# Design Review: An Antibody Fv Against a Copper-Exporting ATPase Domain

Target, putative copper-exporting P-type ATPase A from Methanosarcinaceae (possibly one domain of it): MTQEIININGMMCGHCQATVEKAIKAVKGVKNVKVDLEKKQAAVEYDDAATDMSKIKKAVTDAGYEVVV

Starting design, an antibody Fv with VH (HC) followed by VL (LC): VH: EVQLVESGGGLVQPGGSLRLSCAASGFTFPIPIMHWVRQAPGKGLEWVASIHLIVGLIYYADSVKGRFTISADTSKNTAYLQMNSLRAEDTAVYYCARWGGDPSSNKLELYWGQGTLVTVSS VL: DIQMTQSPSSLSASVGDRVTITCRASQSVRTRLAWYQQKPGKAPKLLIYSASTLQSGVPSRFSGSRSGTDFTLTISSLQPEDFATYYCQQYWDLPLTFGQGTKVEIK

Backbone model:
Amino acid sequence: MTQEIININGMMCGHCQATVEKAIKAVKGVKNVKVDLEKKQAAVEYDDAATDMSKIKKAVTDAGYEVVV
Amino acid sequence: EVQLVESGGGLVQPGGSLRLSCAASGFTFPIPIMHWVRQAPGKGLEWVASIHLIVGLIYYADSVKGRFTISADTSKNTAYLQMNSLRAEDTAVYYCARWGGDPSSNKLELYWGQGTLVTVSS
Amino acid sequence: DIQMTQSPSSLSASVGDRVTITCRASQSVRTRLAWYQQKPGKAPKLLIYSASTLQSGVPSRFSGSRSGTDFTLTISSLQPEDFATYYCQQYWDLPLTFGQGTKVEIK
């Protein structure tokens, strides 16, 4: 299991948090996701045999949020 | 110039229906959440419903759940609130609100329309 | 649901007064707390978000603070244009909820 942090701009409220968590959790191979609105971060636990960070980051940008490099 | 314009309010009998619209224009960096918020005459603000304009994730206040339906047509940059089984306590000015601005520079604003009045009276 | 209890419900003050309005969340909302100003017949105007961040274009006499679940809006020197109703709102969790409002009136 791989654990990574994604920095995300544009999450203003609990609705944004719920959307990003849902979008990341829907990626095949993601086991856990926790969004922290205060830190502007998503903590993601995933199976690196099933997925990678580029697919997870794409789910965030497809939901309309900016991934910070 | 950023604008949100509500329309569709009016006078309706209890048990009736109305459809509100919220047309958005001028947004450069819109955050994809739209809210409906209402205010009964002389009363405070009450959140009604929210929609994520890209993903379609929707939430309703308990007071309207099952009676109101929020939707959006992104090709028209417009959100809707279908209000069914209206009651006297639904009488309010209905506002739409949406975040915009530049999230990378932390210059974010919540934009509000001017509101549309819904009166439910027998 | 997270209840927002705002106090006082109204207050009378004079131009130049320091005004303090408080808002208590029934459970933690972290810093996801906004303050709005509303004048009669107008839409609410955002003053402060993230508990203490001043919205662009809002005068520096407005400030916000947090102690646990207690939040404070302070107007350091009340001006004639500040007579209005003020609302707090949490946006940490759903449903989004508002305080009941504080009407600030001229003495």

Residues were numbered sequentially along each chain as shown. The structures and the binding effects below were all computed; none was measured.

The site was centered on the target's Met-x-Cys-x-x-Cys loop, a motif known for binding copper, and the helix that follows it. In the starting model, the heavy chain covered most of this surface. HC Ile31, Trp99 and Leu108 lay against target Met12, while HC Ile33, Leu57 and Tyr59 surrounded target His15. HC His52 reached target Thr19, Ala63 and Tyr65. The light chain covered the other edge: LC Arg30, Thr31 and Arg32 met target Glu38, LC Trp92 met target Leu37, and LC Tyr91 and Leu94 sat near target Cys13 and His15. The starting design was the first reference, and each candidate was compared with the reference of its moment.

1. The first candidate carried LC Tyr91→Glu, in CDR-L3. Tyr91 had packed against target Met12 and Cys13 and shared a backbone-to-backbone hydrogen bond with target Gly14. As a result of this mutation, predicted affinity held, and the reference stayed unchanged. Glu91 kept the Cys13 contact and the Gly14 hydrogen bond but lost Met12, and LC Arg32 no longer hydrogen bonded to the backbone of target Leu37. The backbone link did not depend on the tyrosine side chain, which may be why the swap was tolerated.

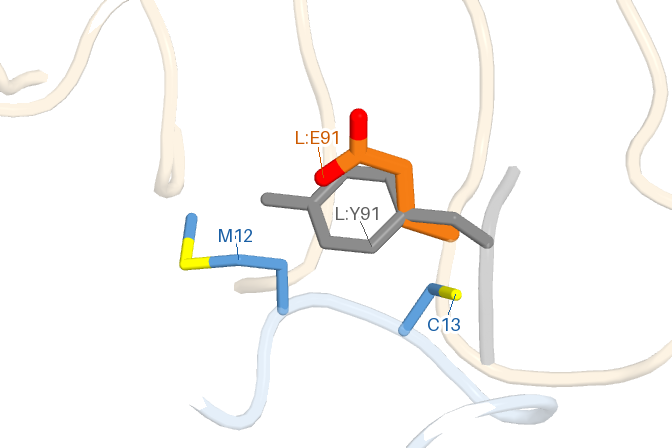
LC Tyr91→Glu near target Met12 and Cys13, with the old side chain in gray, the new one in orange and the target's residues in blue. These views use one predicted model apiece and draw its polar contacts as dashes; the discussion ignores those that don't recur across predictions.

2. Next came HC Tyr59→Phe, in CDR-H2. Tyr59 had rested on target His15 and Ala18. The mutation was predicted to improve binding, and the candidate became the new reference. Phe59 touched the same two residues. The two side chains differ only by a hydroxyl, which had made no recorded hydrogen bond to the target, so the likely benefit was not having to bury an unpaired polar group.

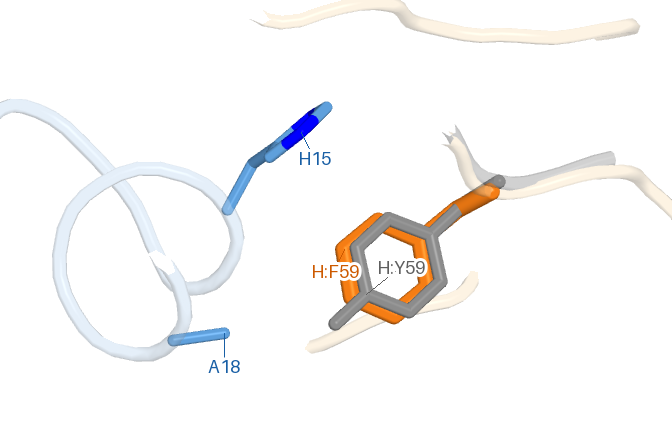
HC Tyr59→Phe beside target His15 and Ala18.

3. LC Arg32→Leu, in CDR-L1, was then made on that reference. Arg32 had packed on target Leu37, and its side chain had hydrogen bonded to that residue's backbone. Binding to the target was what was examined, and the computed result was a gain over the running best; Leu32 was carried forward. It packed on both Leu37 and Glu38. Nearby, LC Thr31 added packing and a backbone hydrogen bond to Glu38, and HC Ser50 gained a hydrogen bond to target His15. A compact nonpolar side chain plausibly suited Leu37 better than a charged one.

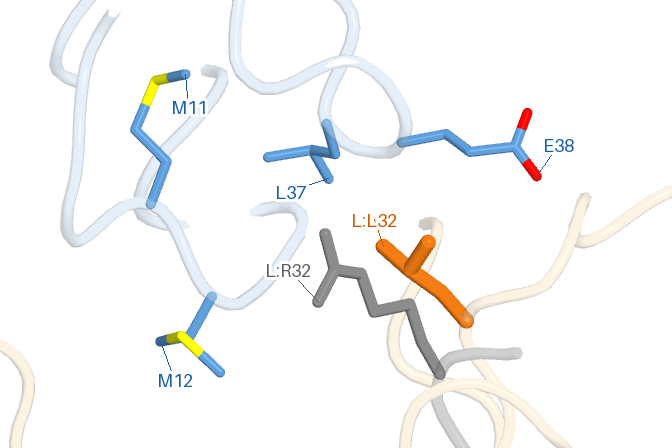
LC Arg32→Leu, with target Met11, Met12, Leu37 and Glu38 drawn.

4. Two CDR-H2 mutations were tried together, HC Val55→Thr and HC Leu57→Asp. Val55 had packed on target Thr19 and Ala63. Leu57 had packed on Ala18 and Thr19, and its backbone had hydrogen bonded to His15. As a variant of the running best, the pair was predicted to be a far weaker binder, and the reference stayed in place. Thr55 kept only Ala63. Asp57 formed a salt bridge with target Lys22 but lost the contacts leucine had made. One new ion pair probably did not repay that lost packing, though the two mutations' shares cannot be separated.

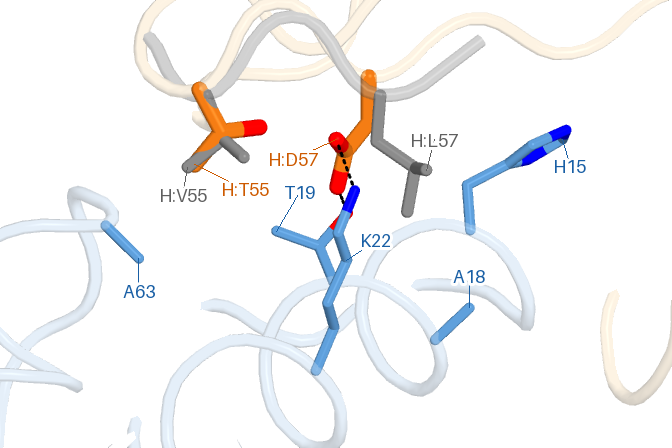
HC Val55→Thr and HC Leu57→Asp, with target His15, Ala18, Thr19, Lys22 and Ala63 drawn.

5. LC position 32 was revisited with Leu32→Tyr. Leu32 had packed on target Leu37 and Glu38. As a result of this mutation, predicted affinity decreased sharply, and Leu32 was retained. Tyr32 packed on Met12 and Leu37, and its side chain hydrogen bonded to the backbones of Leu37 and Glu38. LC Arg30 also gained a salt bridge with Glu38. However, HC Ile31 lost Gly10, HC Ser50 lost its hydrogen bond to His15, and LC Thr31 lost its backbone hydrogen bond to Glu38. The bulkier ring may have disturbed these neighbors.

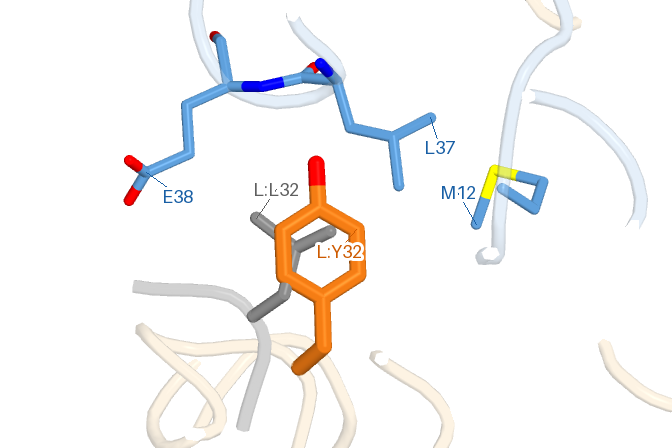
LC Leu32→Tyr near target Met12, Leu37 and Glu38.

6. HC His35→Tyr changed a CDR-H1 residue that had only grazed target Cys13. The mutation was predicted to improve binding, and Tyr35 entered the reference. It packed properly on Cys13, with no other contact change recorded. The larger aromatic side chain probably filled space that histidine had left underused.

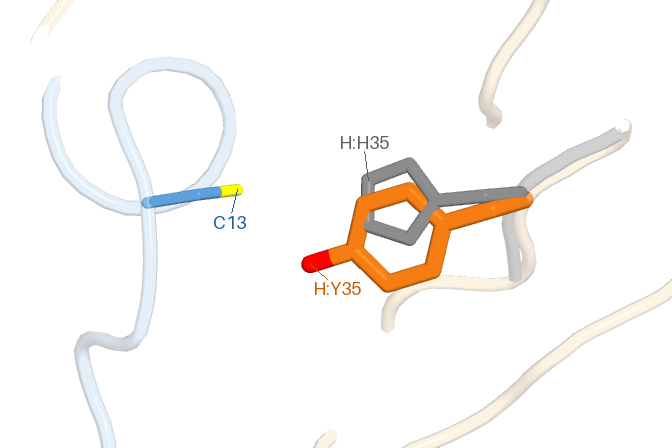
HC His35→Tyr beside target Cys13.

7. LC Tyr91→Glu returned, this time paired with LC Leu94→Met, also in CDR-L3. Tyr91 had the same contacts as in the first candidate, and Leu94 had packed on target Gly14 and His15. Binding to the target was examined for the pair, and the computed result was a gain over the running best; both mutations were carried forward. Glu91 again kept Cys13 and the backbone link to Gly14 while giving up Met12. Met94 held both of leucine's contacts, and framework residue LC Tyr49 now packed on Met12. Glu91 alone had been neutral in an earlier background, which hints at a role for Met94, but Met94 was never tested alone.

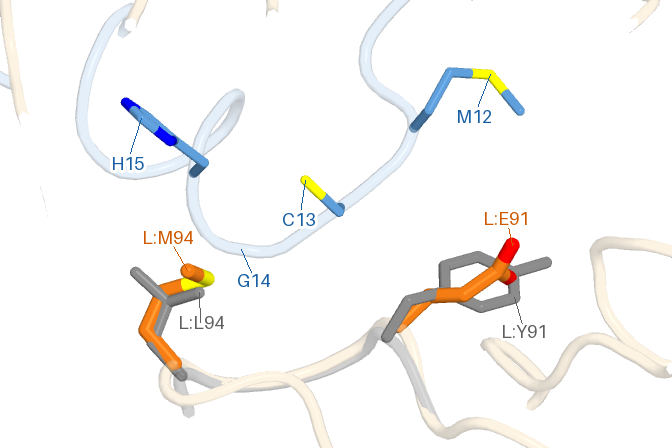
LC Tyr91→Glu and LC Leu94→Met, with target Met12, Cys13, Gly14 and His15 drawn.

8. HC Val55→Pro altered the CDR-H2 residue that had packed on target Thr19 and Ala63. As a variant of the running best, it was predicted to be a far weaker binder, and Val55 stayed. The model could not place this candidate reliably on the target, so no new contacts can be described. Proline restricts the backbone, which may have spoiled the loop's shape.

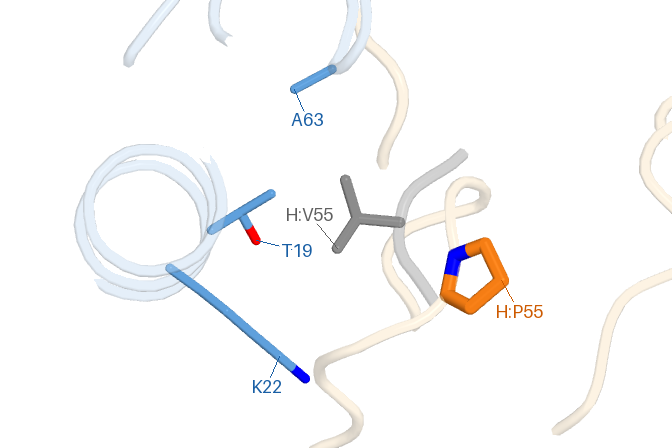
HC Val55→Pro, with target Thr19, Lys22 and Ala63 drawn.

9. HC Ile58→Tyr changed a CDR-H2 residue that had made only marginal contact with target His15. As a result of this mutation, predicted affinity decreased sharply, and the reference was kept. Tyr58 made no lasting contact with the target. HC Ile31 lost Met12, and both HC Ser50 and the backbone of HC Leu57 lost their hydrogen bonds to His15; HC Pro32 gained only Gly64. The added bulk may have shifted the loop.

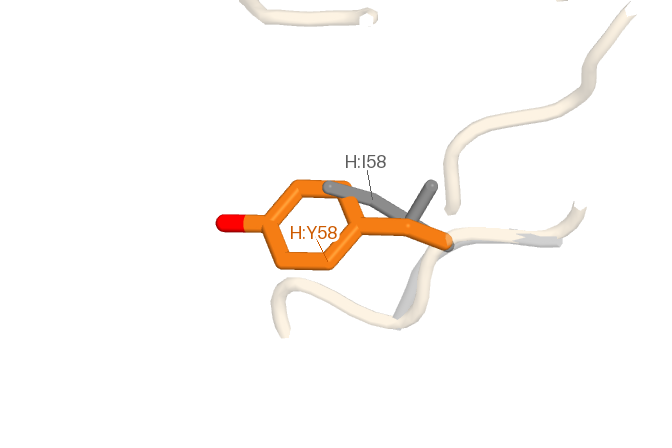
HC Ile58→Tyr, with the old binder laid onto the new pose and no target residue close enough to draw.

10. HC Ser104→Arg, in CDR-H3, replaced a residue that had lain at the fringe of target Asn9 and Glu66. The mutation was predicted to leave binding about the same, and the reference did not change. Arg104 packed on Glu66, but no salt bridge was recorded, so opposite charges alone apparently brought little.

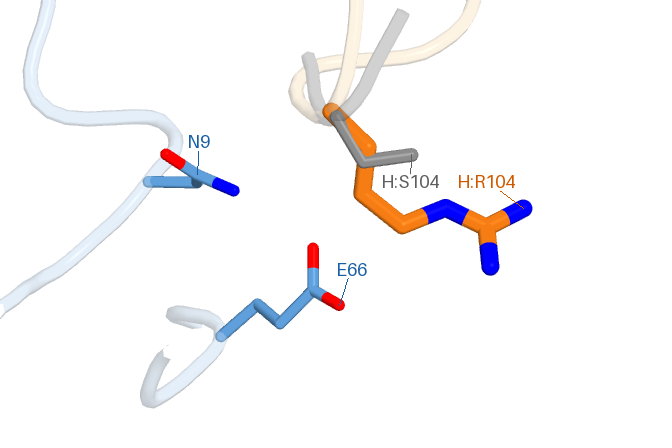
HC Ser104→Arg near target Asn9 and Glu66.

11. HC His52→Tyr replaced a central CDR-H2 residue. His52 had packed on target Thr19 and Tyr65, and its side chain had hydrogen bonded to Tyr65 and to the backbone of Ala63. Binding to the target was examined, and the computed result was a large loss relative to the running best; His52 was kept. The binder settled in a different pose, where Tyr52 packed on Cys13 and Cys16 and hydrogen bonded to His15. Tyrosine's greater size may not have fitted the original pocket.

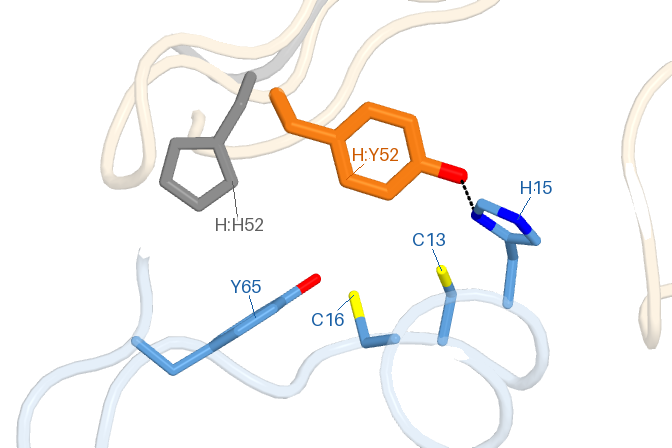
HC His52→Tyr, with the old binder laid onto the new pose and target Cys13, His15, Cys16 and Tyr65 drawn.

12. The same histidine, with the same contacts, was next changed by HC His52→Lys. As a variant of the running best, this was predicted to be a far weaker binder, and His52 again stayed. No dependable placement emerged, so the replacement's contacts are unknown. Lysine's long, charged chain was probably a poor stand-in for histidine's compact ring.

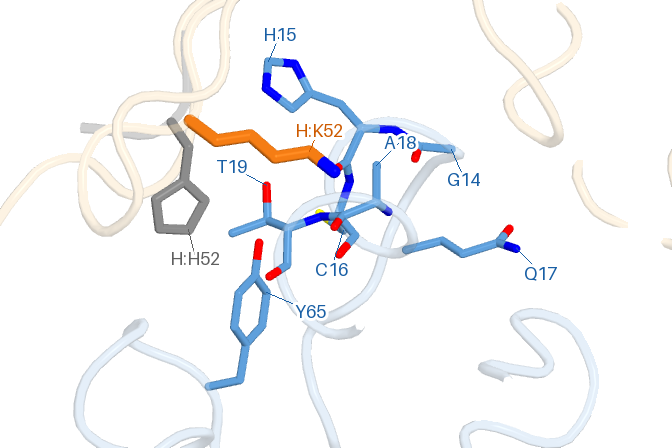
HC His52→Lys, with the variant laid onto the earlier design's pose and target Gly14, His15, Cys16, Gln17, Ala18, Thr19 and Tyr65 drawn.

13. HC Ser104→Ala tested the CDR-H3 fringe position again, where serine had only skimmed target Asn9 and Glu66. As a result of this mutation, predicted affinity held, and the reference was unchanged. Ala104 skimmed the same two residues, suggesting that the serine hydroxyl contributed little.

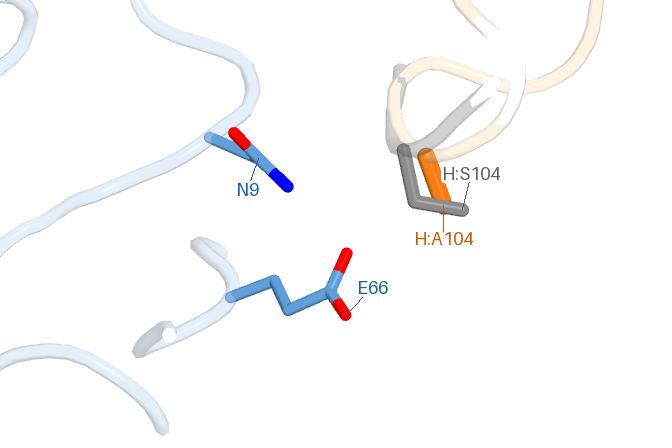
HC Ser104→Ala near target Asn9 and Glu66.

14. Two CDR-L3 mutations came together, LC Met94→Gly and LC Leu96→Ile. Met94 had packed on target Gly14 and His15, while Leu96 had scarcely met Cys13. The pair was predicted to worsen binding greatly, and neither mutation was kept. Gly94 offered only a backbone hydrogen bond to His15, and Ile96 packed on His15. HC Trp47 and Ser50 also gained packing there, but HC Leu57 lost its backbone hydrogen bond to His15 and LC Leu32 lost Glu38. Losing the methionine side chain is a plausible cause, though the pair does not isolate it.

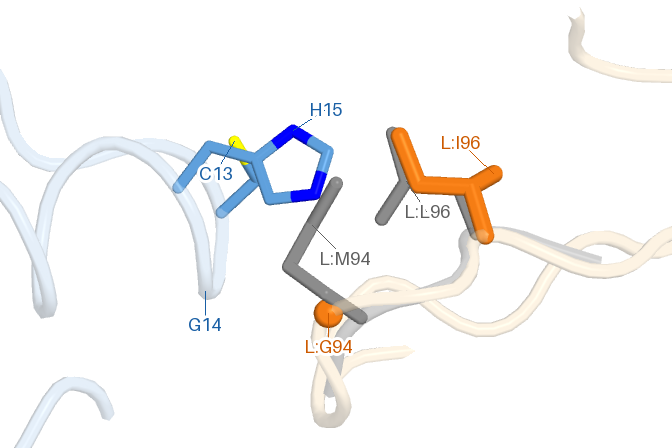
LC Met94→Gly and LC Leu96→Ile, with target Cys13, Gly14 and His15 drawn.

15. HC Pro30→Arg, in CDR-H1, was combined with LC Leu96→Ala, in CDR-L3. Pro30 had made slight contact with target Gly64, and Leu96 with Cys13. Binding to the target was examined for the pair, and the computed result was a loss relative to the running best, so the reference stood. Neither new residue held a steady contact with the target. The contacts lost were so slight that they do not fully explain the result, and the two effects cannot be separated.

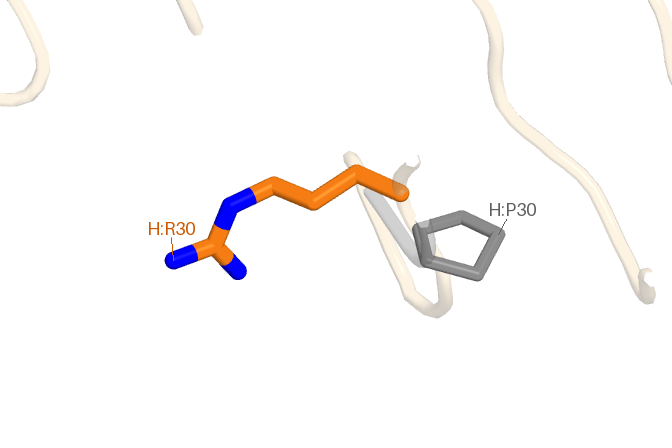
HC Pro30→Arg, with no target residue close enough to draw.

The best design overall was therefore the seventh candidate, which carried HC Tyr59→Phe and His35→Tyr with LC Arg32→Leu, Tyr91→Glu and Leu94→Met. It was predicted to bind far better than the starting design, with a confidently modeled interface.

Final design, VH followed by VL: VH: EVQLVESGGGLVQPGGSLRLSCAASGFTFPIPIMYWVRQAPGKGLEWVASIHLIVGLIFYADSVKGRFTISADTSKNTAYLQMNSLRAEDTAVYYCARWGGDPSSNKLELYWGQGTLVTVSS VL: DIQMTQSPSSLSASVGDRVTITCRASQSVRTLLAWYQQKPGKAPKLLIYSASTLQSGVPSRFSGSRSGTDFTLTISSLQPEDFATYYCQQEWDMPLTFGQGTKVEIK

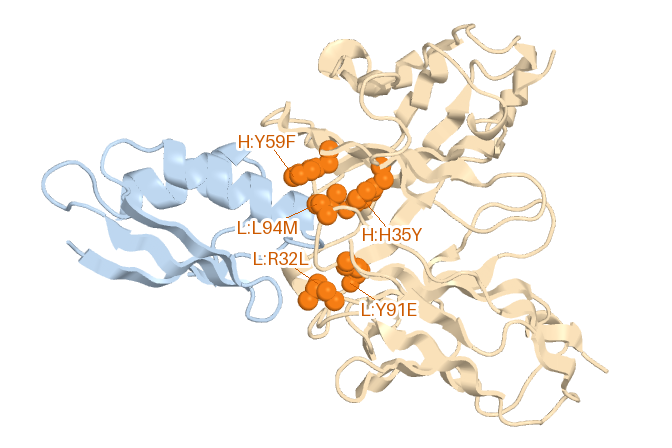
The whole final complex, with the target in pale blue, the binder in pale orange and the side chains that differ from the start as orange spheres.

For this target, the predictions favor a heavy chain that keeps CDR-H2 closely fitted to the helix. HC His52 appears to need its compact, hydrogen-bonding ring, since both tyrosine and lysine were predicted to be far worse. HC Val55 should stay small, nonpolar and free of proline's constraint; threonine there was tested only alongside Asp57. Leucine at HC 57 looks worth keeping for its packing and backbone hydrogen bond, although that evidence also comes from the pair. Phenylalanine suits HC 59, tyrosine suits HC 35 against Cys13, and added bulk at HC 58 is best avoided.

On the light chain, position 32 favors leucine over either arginine or tyrosine. Position 91 tolerates glutamate while its backbone holds Gly14. Methionine at 94 is promising but unproven alone, and leucine at 96 is prudent to keep, because both replacements were tested only in losing pairs. HC Ser104 is permissive, so changes there offer little expected return. In general, the predictions favor snug nonpolar or aromatic packing around Cys13, His15 and Leu37, and they warn against trading it for a new charge or an oversized side chain.